Sequence changes in a nanobody modelled against immunity protein 8

The target was immunity protein 8 of a polymorphic toxin system from Pseudomonadota, possibly represented here by a single domain. The site combined the strands at its N-terminal end, their adjoining loops and one face of a helix. All structures and binding outcomes were computed by structure prediction, and none was measured in the laboratory.

Target sequence: MNLHLCIGLTDKLGSDNFELYVCTPEWLNKAIWEPRWGRHLLIVREYDLLLIEEFIRSYIEKCDGQDWNAIVAKLARMFAWEFEDYQA

Starting nanobody (VHH, 122 residues): QVQLVESGGGLVQAGASLRLSCAASGSTFGIFTISMGWYRQAPGKQRELVAAIGIGDDITNYADSVKGRFTISRDRAKNMVYLQMNSLKPEDTAVYYCNFRILSSGRLEDSWGQGTQVTVSS

The predicted pose of the binder on its target:
Amino acid sequence: MNLHLCIGLTDKLGSDNFELYVCTPEWLNKAIWEPRWGRHLLIVREYDLLLIEEFIRSYIEKCDGQDWNAIVAKLARMFAWEFEDYQA
Amino acid sequence: QVQLVESGGGLVQAGASLRLSCAASGSTFGIFTISMGWYRQAPGKQRELVAAIGIGDDITNYADSVKGRFTISRDRAKNMVYLQMNSLKPEDTAVYYCNFRILSSGRLEDSWGQGTQVTVSS
Repeated sequence: MNLHLCIGLTDKLGSDNFELYVCTPEWLNKAIWEPRWGRHLLIVREYDLLLIEEFIRSYIEKCDGQDWNAIVAKLARMFAWEFEDYQA
Repeated sequence: QVQLVESGGGLVQAGASLRLSCAASGSTFGIFTISMGWYRQAPGKQRELVAAIGIGDDITNYADSVKGRFTISRDRAKNMVYLQMNSLKPEDTAVYYCNFRILSSGRLEDSWGQGTQVTVSS
């Protein structure tokens, strides 16, 4: 179960796009036959929608910083940011 | 509240192509989208799935009646979904609805667009 997340500081300035890939150990055991990096995964025992939503929102609320770039640096540790690998 | 806005519908001859677009507008802050898709409803019929696309893996699902003729795609950077409709038939005449399936309050909910009319004349 994969999610598209819109996250930003204010509605007036818009938001950035992120993705998160939610899976179970059972799904991983069936799906993964070759090595792959485990970036931007949320591993859950079962697809408990309320718990998943609350866990994600709780993490977003903890991502603070002096400016948007500092906040995004924390978000991008867990979420696949749309500008990941972009060079200014 | 997510607002979905469809565009690209119209009246065309059989065998023609159309491209439908759907954009999320309004406040999308805090919206968790699981899948995007297109449904259609012809007069006197129930709304039916045409195509759906998954987030991240981009796994597609098509109604049998449109396989090989229609292609769903999305632009992750713009939070948009598209339906390329080729080799249109009169049977494709319907109102086409954009759908985002979202996670909200611990439940999966469908958000719908207003719909765009596609009419295919013989």

Residues were numbered sequentially along each chain, not by an antibody scheme. In the starting model, the binder's CDR1 formed backbone hydrogen bonds with target H4 and C6 and set F32 between that strand and the helix. CDR2 lay against the target's first residues, CDR3 met target L49 and E53, and framework arginines paired with target E19. Each mutant was compared with the parent sequence, meaning the best design up to that point.

1. Changing T to V at position 33 and L to I at position 103 was expected to hurt binding. V33 kept the backbone hydrogen bond to target H4, and I103 still lay against target L49 and E53. Elsewhere, binder R76 gained a hydrogen bond to target N17, but binder F32 lost target I60 and binder N79 lost target H4. Looser packing may have been the cost, although neither change could be singled out.

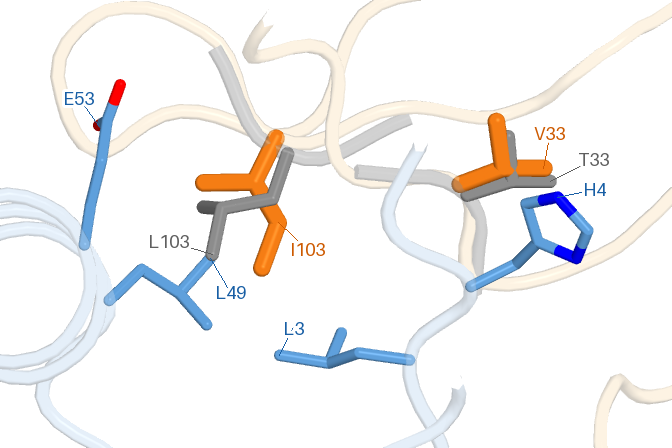
The changes T to V at position 33 and L to I at position 103 beside target L3, H4, L49 and E53, with old side chains in gray, new ones in orange and target residues in blue. Only one of the repeated predictions is pictured each time, with dashes for its possible hydrogen bonds; the text goes by what most predictions agree on, which may be fewer bonds.

2. The mutant with F to Y at position 29 and D to E at position 57 was predicted to bind much more weakly. In the parent sequence, F29 in CDR1 rested on target I7 and G8, while D57 in CDR2 only grazed target N2. The mutant could not be placed reliably, so it was unclear whether the added hydroxyl or the longer acid was responsible.

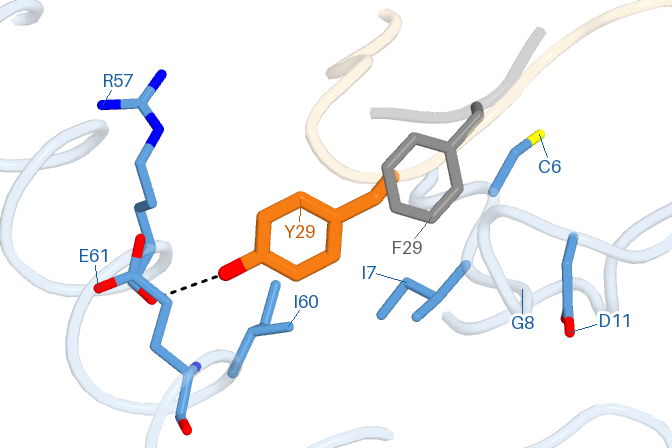
F to Y at position 29, near target C6, I7, G8 and D11.

3. A lone change of F to I at position 29 was predicted to boost binding. The isoleucine kept the contact with target G8 and gave up that with I7. A compact aliphatic side chain may have fitted this loop better than a ring. The mutant became the parent sequence.

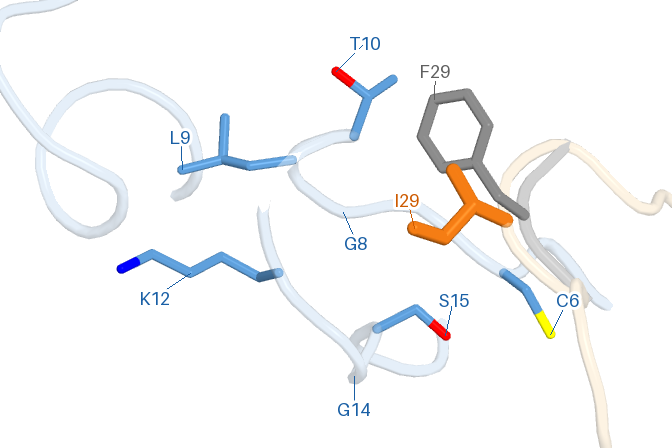
F to I at position 29, near target G8, L9 and T10.

4. With L to Q at position 103 and L to P at position 108, the modelled interaction got far weaker. Both CDR3 leucines had contacted target L49, and L103 had also reached target L3 and E53. No dependable binding mode emerged. A polar amide plausibly suited this hydrophobic patch poorly, and proline may also have distorted the loop.

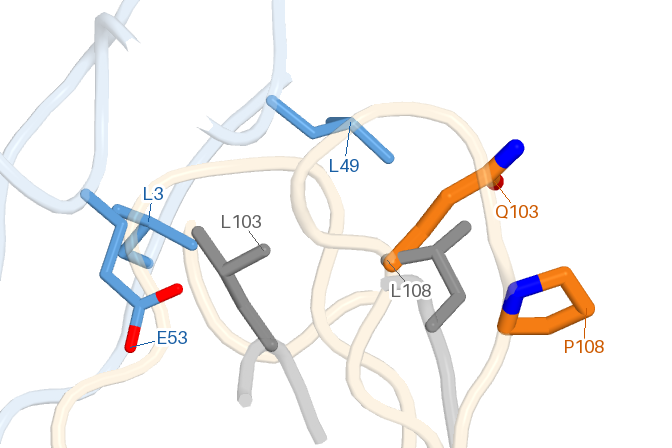
L to Q at position 103 and L to P at position 108, overlaid on the parent pose with target L3, L49 and E53.

5. Changing G to W at position 106 was predicted to diminish binding sharply. The glycine had made a backbone hydrogen bond to target E53, and the mutant's placement was uncertain. This part of CDR3 probably needed glycine's conformational freedom, or lacked room for an indole beside the helix.

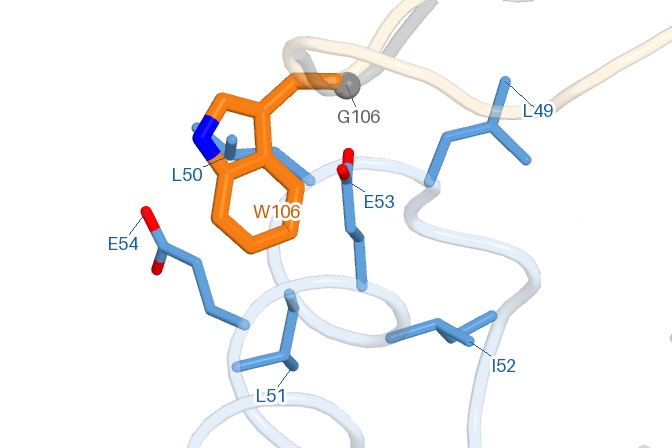
G to W at position 106, overlaid on the parent pose with target helix residues L49 to E54.

6. The change of L to I at position 103, this time alone, was expected to hurt considerably. I103 retained target L49 and E53 but no longer reached target L3, and binder I29 lost target G8. Because the two side chains are similarly hydrophobic, shape was the likely cause: isoleucine branches nearer the backbone and may have bridged helix and strand less well.

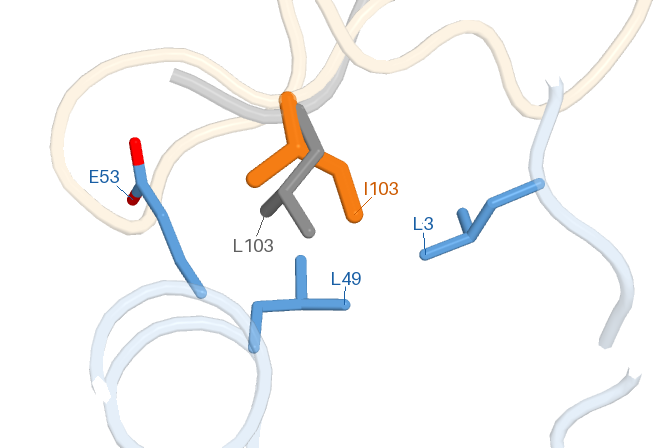
L to I at position 103, with target L3, L49 and E53.

7. The mutant carrying T to I at position 28 and I to H at position 34 was predicted to bind more tightly. T28 had rested on target C6, whereas I28 only brushed target C6 and S15. Position 34 exchanged target L3 for M1, and binder L108 loosened from target L49. The histidine ring may have suited the end of the target chain, but the contacts did not clearly explain the gain or assign it to either change. Both entered the parent sequence.

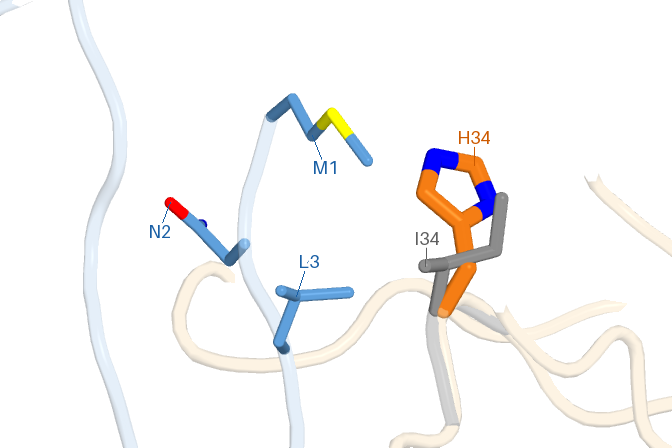
I to H at position 34, with target M1, N2 and L3.

8. Changing F to G at position 32 made the modelled interaction much weaker. The phenyl ring had nestled among target L5, E53, I56, R57 and I60, spanning strand and helix. Without it, no credible complex was obtained. Glycine presumably left this largely hydrophobic groove empty and made CDR1 more flexible.

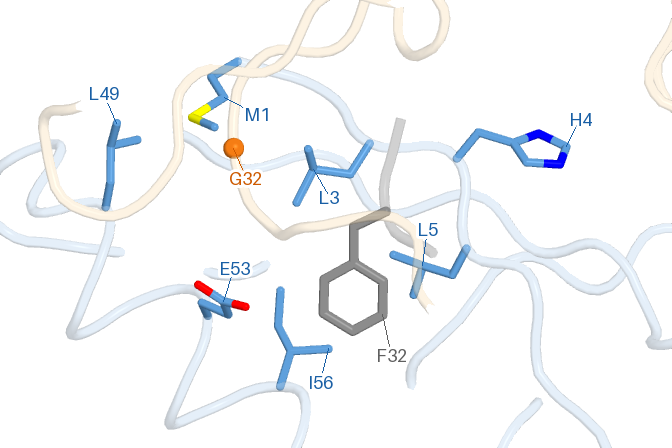
F to G at position 32, overlaid on the parent pose with target L3, L5, E53 and I56.

9. Together, S to R at position 27 and I to L at position 31 were predicted to diminish binding greatly. S27 had no persistent target contact, and R27 merely skimmed the target loop from T10 to L13. L31 preserved the backbone hydrogen bond to target C6. However, binder I29 shifted from target G8 to T10, and binder I55 and R76 lost their packing against target E19. This suggested a small displacement of the binder, which either change could have caused.

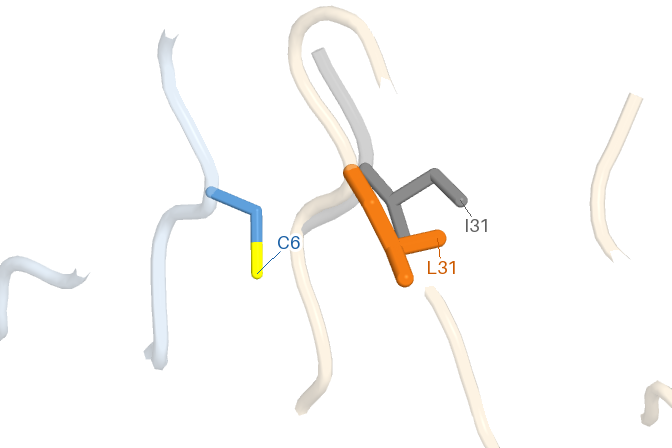
I to L at position 31, beside target C6.

10. The combination of L to N at position 103 and L to S at position 108 was expected to hurt badly. L103 had covered target L3, L49 and E53, while L108 by now only lightly touched target M1 and L49. The mutant had no trustworthy orientation. As in mutant 4, losing the hydrophobic fit at position 103 was a reasonable explanation, though it was not isolated.

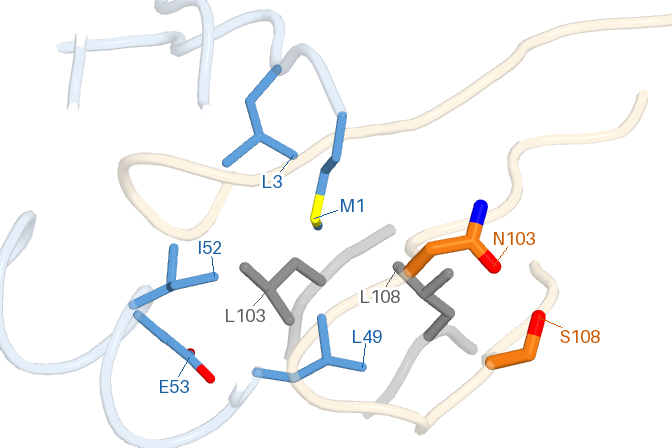
L to N at position 103 and L to S at position 108, overlaid on the parent pose with target M1, L3, L49 and E53.

11. Changing I to Y at position 59 was expected to help. Neither residue at this CDR2 position made a lasting contact with the target, so the contacts did not account for the result. An indirect effect on loop conformation was possible. Y59 was carried into the parent sequence.

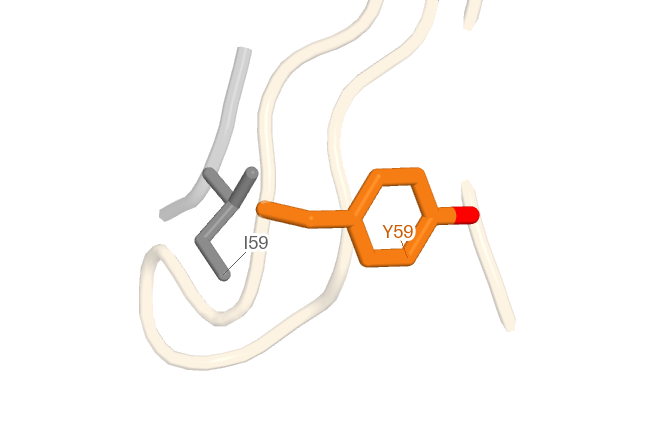
I to Y at position 59, with no target residue near enough to be drawn.

12. The mutant with I to E at position 29 was predicted to bind far more weakly. In the parent sequence, I29 lay against target G8 and T10, whereas the mutant found no well-defined position. Partly burying a carboxylate against this loop was probably costly, consistent with a preference for a compact nonpolar residue.

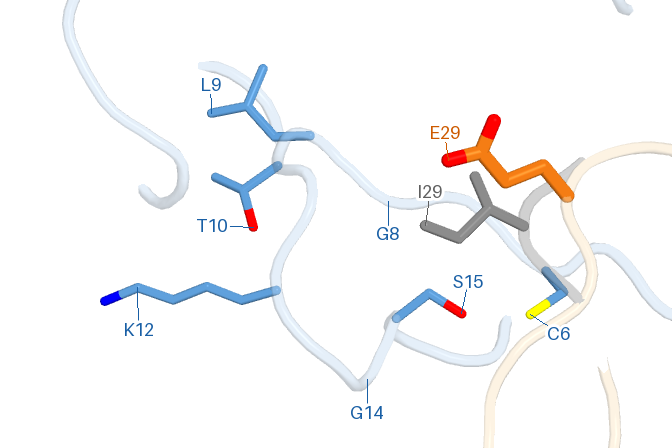
I to E at position 29, near target G8, T10 and K12.

13. With G to N at position 30 and L to F at position 103, the modelled interaction weakened markedly. The G30 backbone had hydrogen-bonded to target C6 and R57, and L103 had fitted against target L3, L49 and E53. The mutant could not be docked with confidence. A side chain at position 30 may have disturbed the close backbone approach, or the ring at position 103 may have been too bulky.

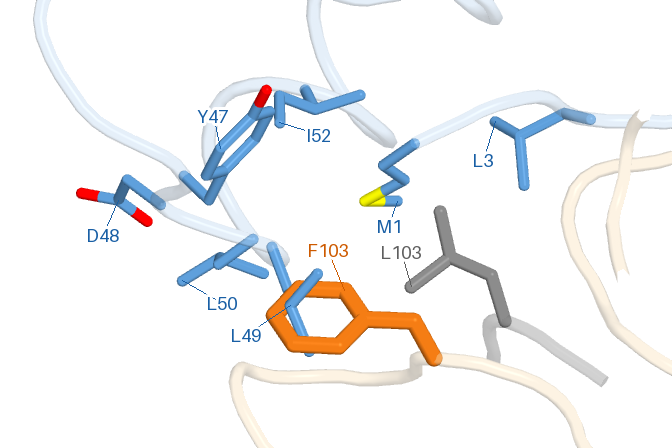
L to F at position 103, overlaid on the parent pose with target L3, L49, L50 and I52.

14. Changing H to W at position 34 and G to Y at position 106 was predicted to diminish binding substantially. H34 had contacted target M1, and the G106 backbone had bonded to target E53. No reliable complex was produced. Since a large ring at position 106 had been costly alone in mutant 5, Y106 may have sufficed, leaving the effect of W34 unknown.

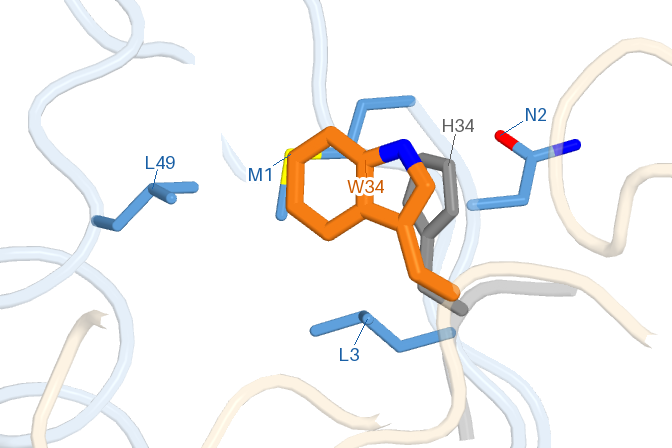
H to W at position 34, overlaid on the parent pose with target M1, N2, L3 and L49.

15. A change of G to D at position 56 was expected to hurt severely. This CDR2 glycine had only just touched target E19, yet the mutant lacked a convincing binding mode. The aspartate may have been repelled by E19, or the loop may have required glycine's backbone geometry.

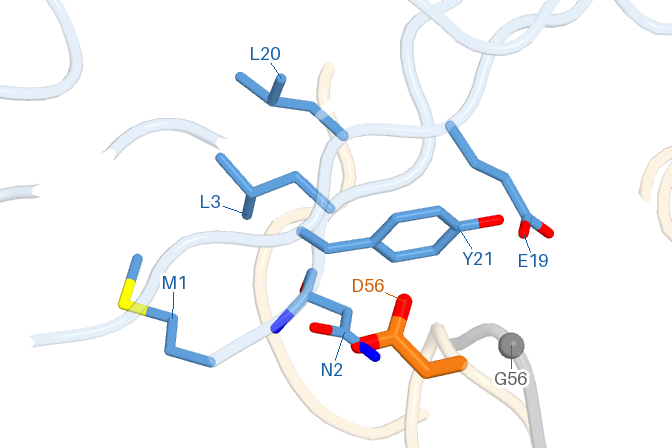
G to D at position 56, overlaid on the parent pose with target N2, E19 and Y21.

16. The mutant with G to D at position 30 and I to G at position 55 was predicted to bind much more weakly. G30 had bonded to target C6 and R57. I55 had covered target N2, L3, H4 and E19 and made a backbone hydrogen bond to N2. The mutant's placement was unresolved. Either crowding at position 30 or lost packing at position 55 could have been responsible.

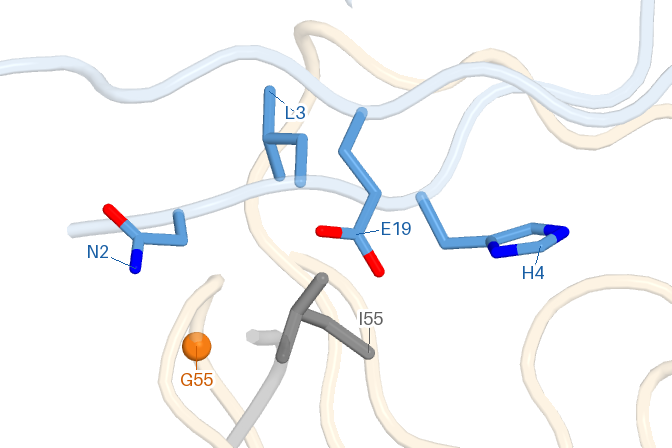
I to G at position 55, overlaid on the parent pose with target N2, L3, H4 and E19.

17. Changing F to Y at position 32 and S to E at position 104 left the modelled interaction far weaker. F32 had filled the groove by target L5, I56 and I60, and S104 had grazed target E53. No dependable structure of the complex resulted. A buried hydroxyl and an acid next to E53 were both plausible liabilities, and their effects were not separated.

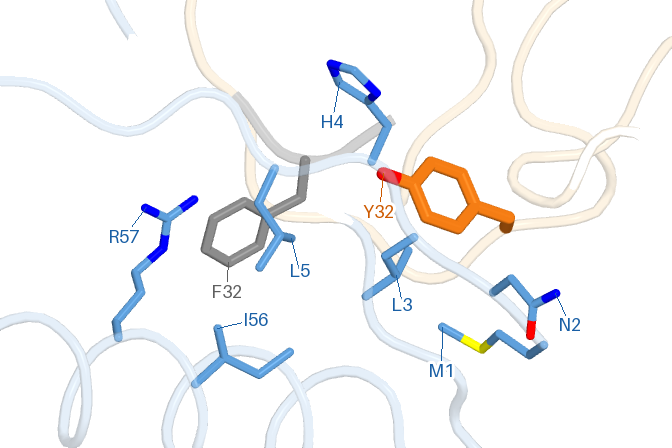
F to Y at position 32, overlaid on the parent pose with target L3, L5, I56 and R57.

The best design overall was mutant 11, which carried T to I at position 28, F to I at position 29, I to H at position 34 and I to Y at position 59. It was predicted to bind much more tightly than the starting nanobody, and its interface was modelled with confidence.

Final sequence: QVQLVESGGGLVQAGASLRLSCAASGSIIGIFTHSMGWYRQAPGKQRELVAAIGIGDDYTNYADSVKGRFTISRDRAKNMVYLQMNSLKPEDTAVYYCNFRILSSGRLEDSWGQGTQVTVSS

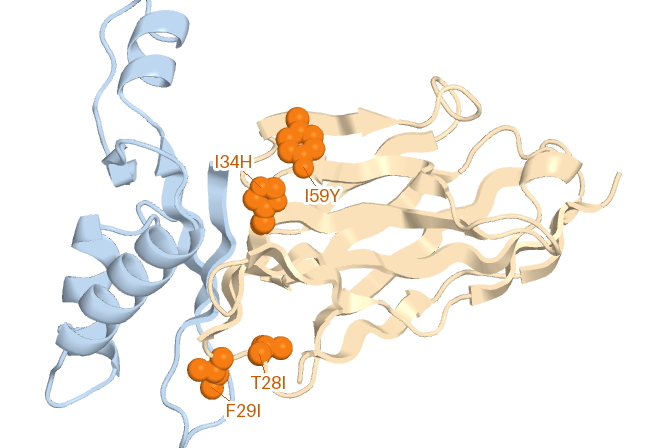
The final complex, with the target in pale blue, the binder in pale orange and side chains that differ from the start as orange spheres.

The predictions favored a binder whose CDR1 backbone, at positions 30, 31 and 33, paired with target C6 and H4 while F32 filled the groove between strand and helix. Around this core, they favored a compact nonpolar residue at position 29 against target G8 and T10, and leucine specifically at position 103 across target L3, L49 and E53. The best model also placed binder I55 on the first target strand, binder R74 and R76 in salt bridges with target E19, and the backbone of binder S105 and G106 in hydrogen bonds with target E53. I28 and H34 were favored only as a pair, and Y59 without any evident contact.

The clearest things to avoid, each predicted to weaken binding on its own, were acids at binder positions 29 and 56, loss of the ring at 32, isoleucine at 103 and tryptophan at 106. Keeping G30 and I55, and avoiding tyrosine at 32 and polar or aromatic residues at 103, also agreed with the predictions, although that evidence came only from paired changes.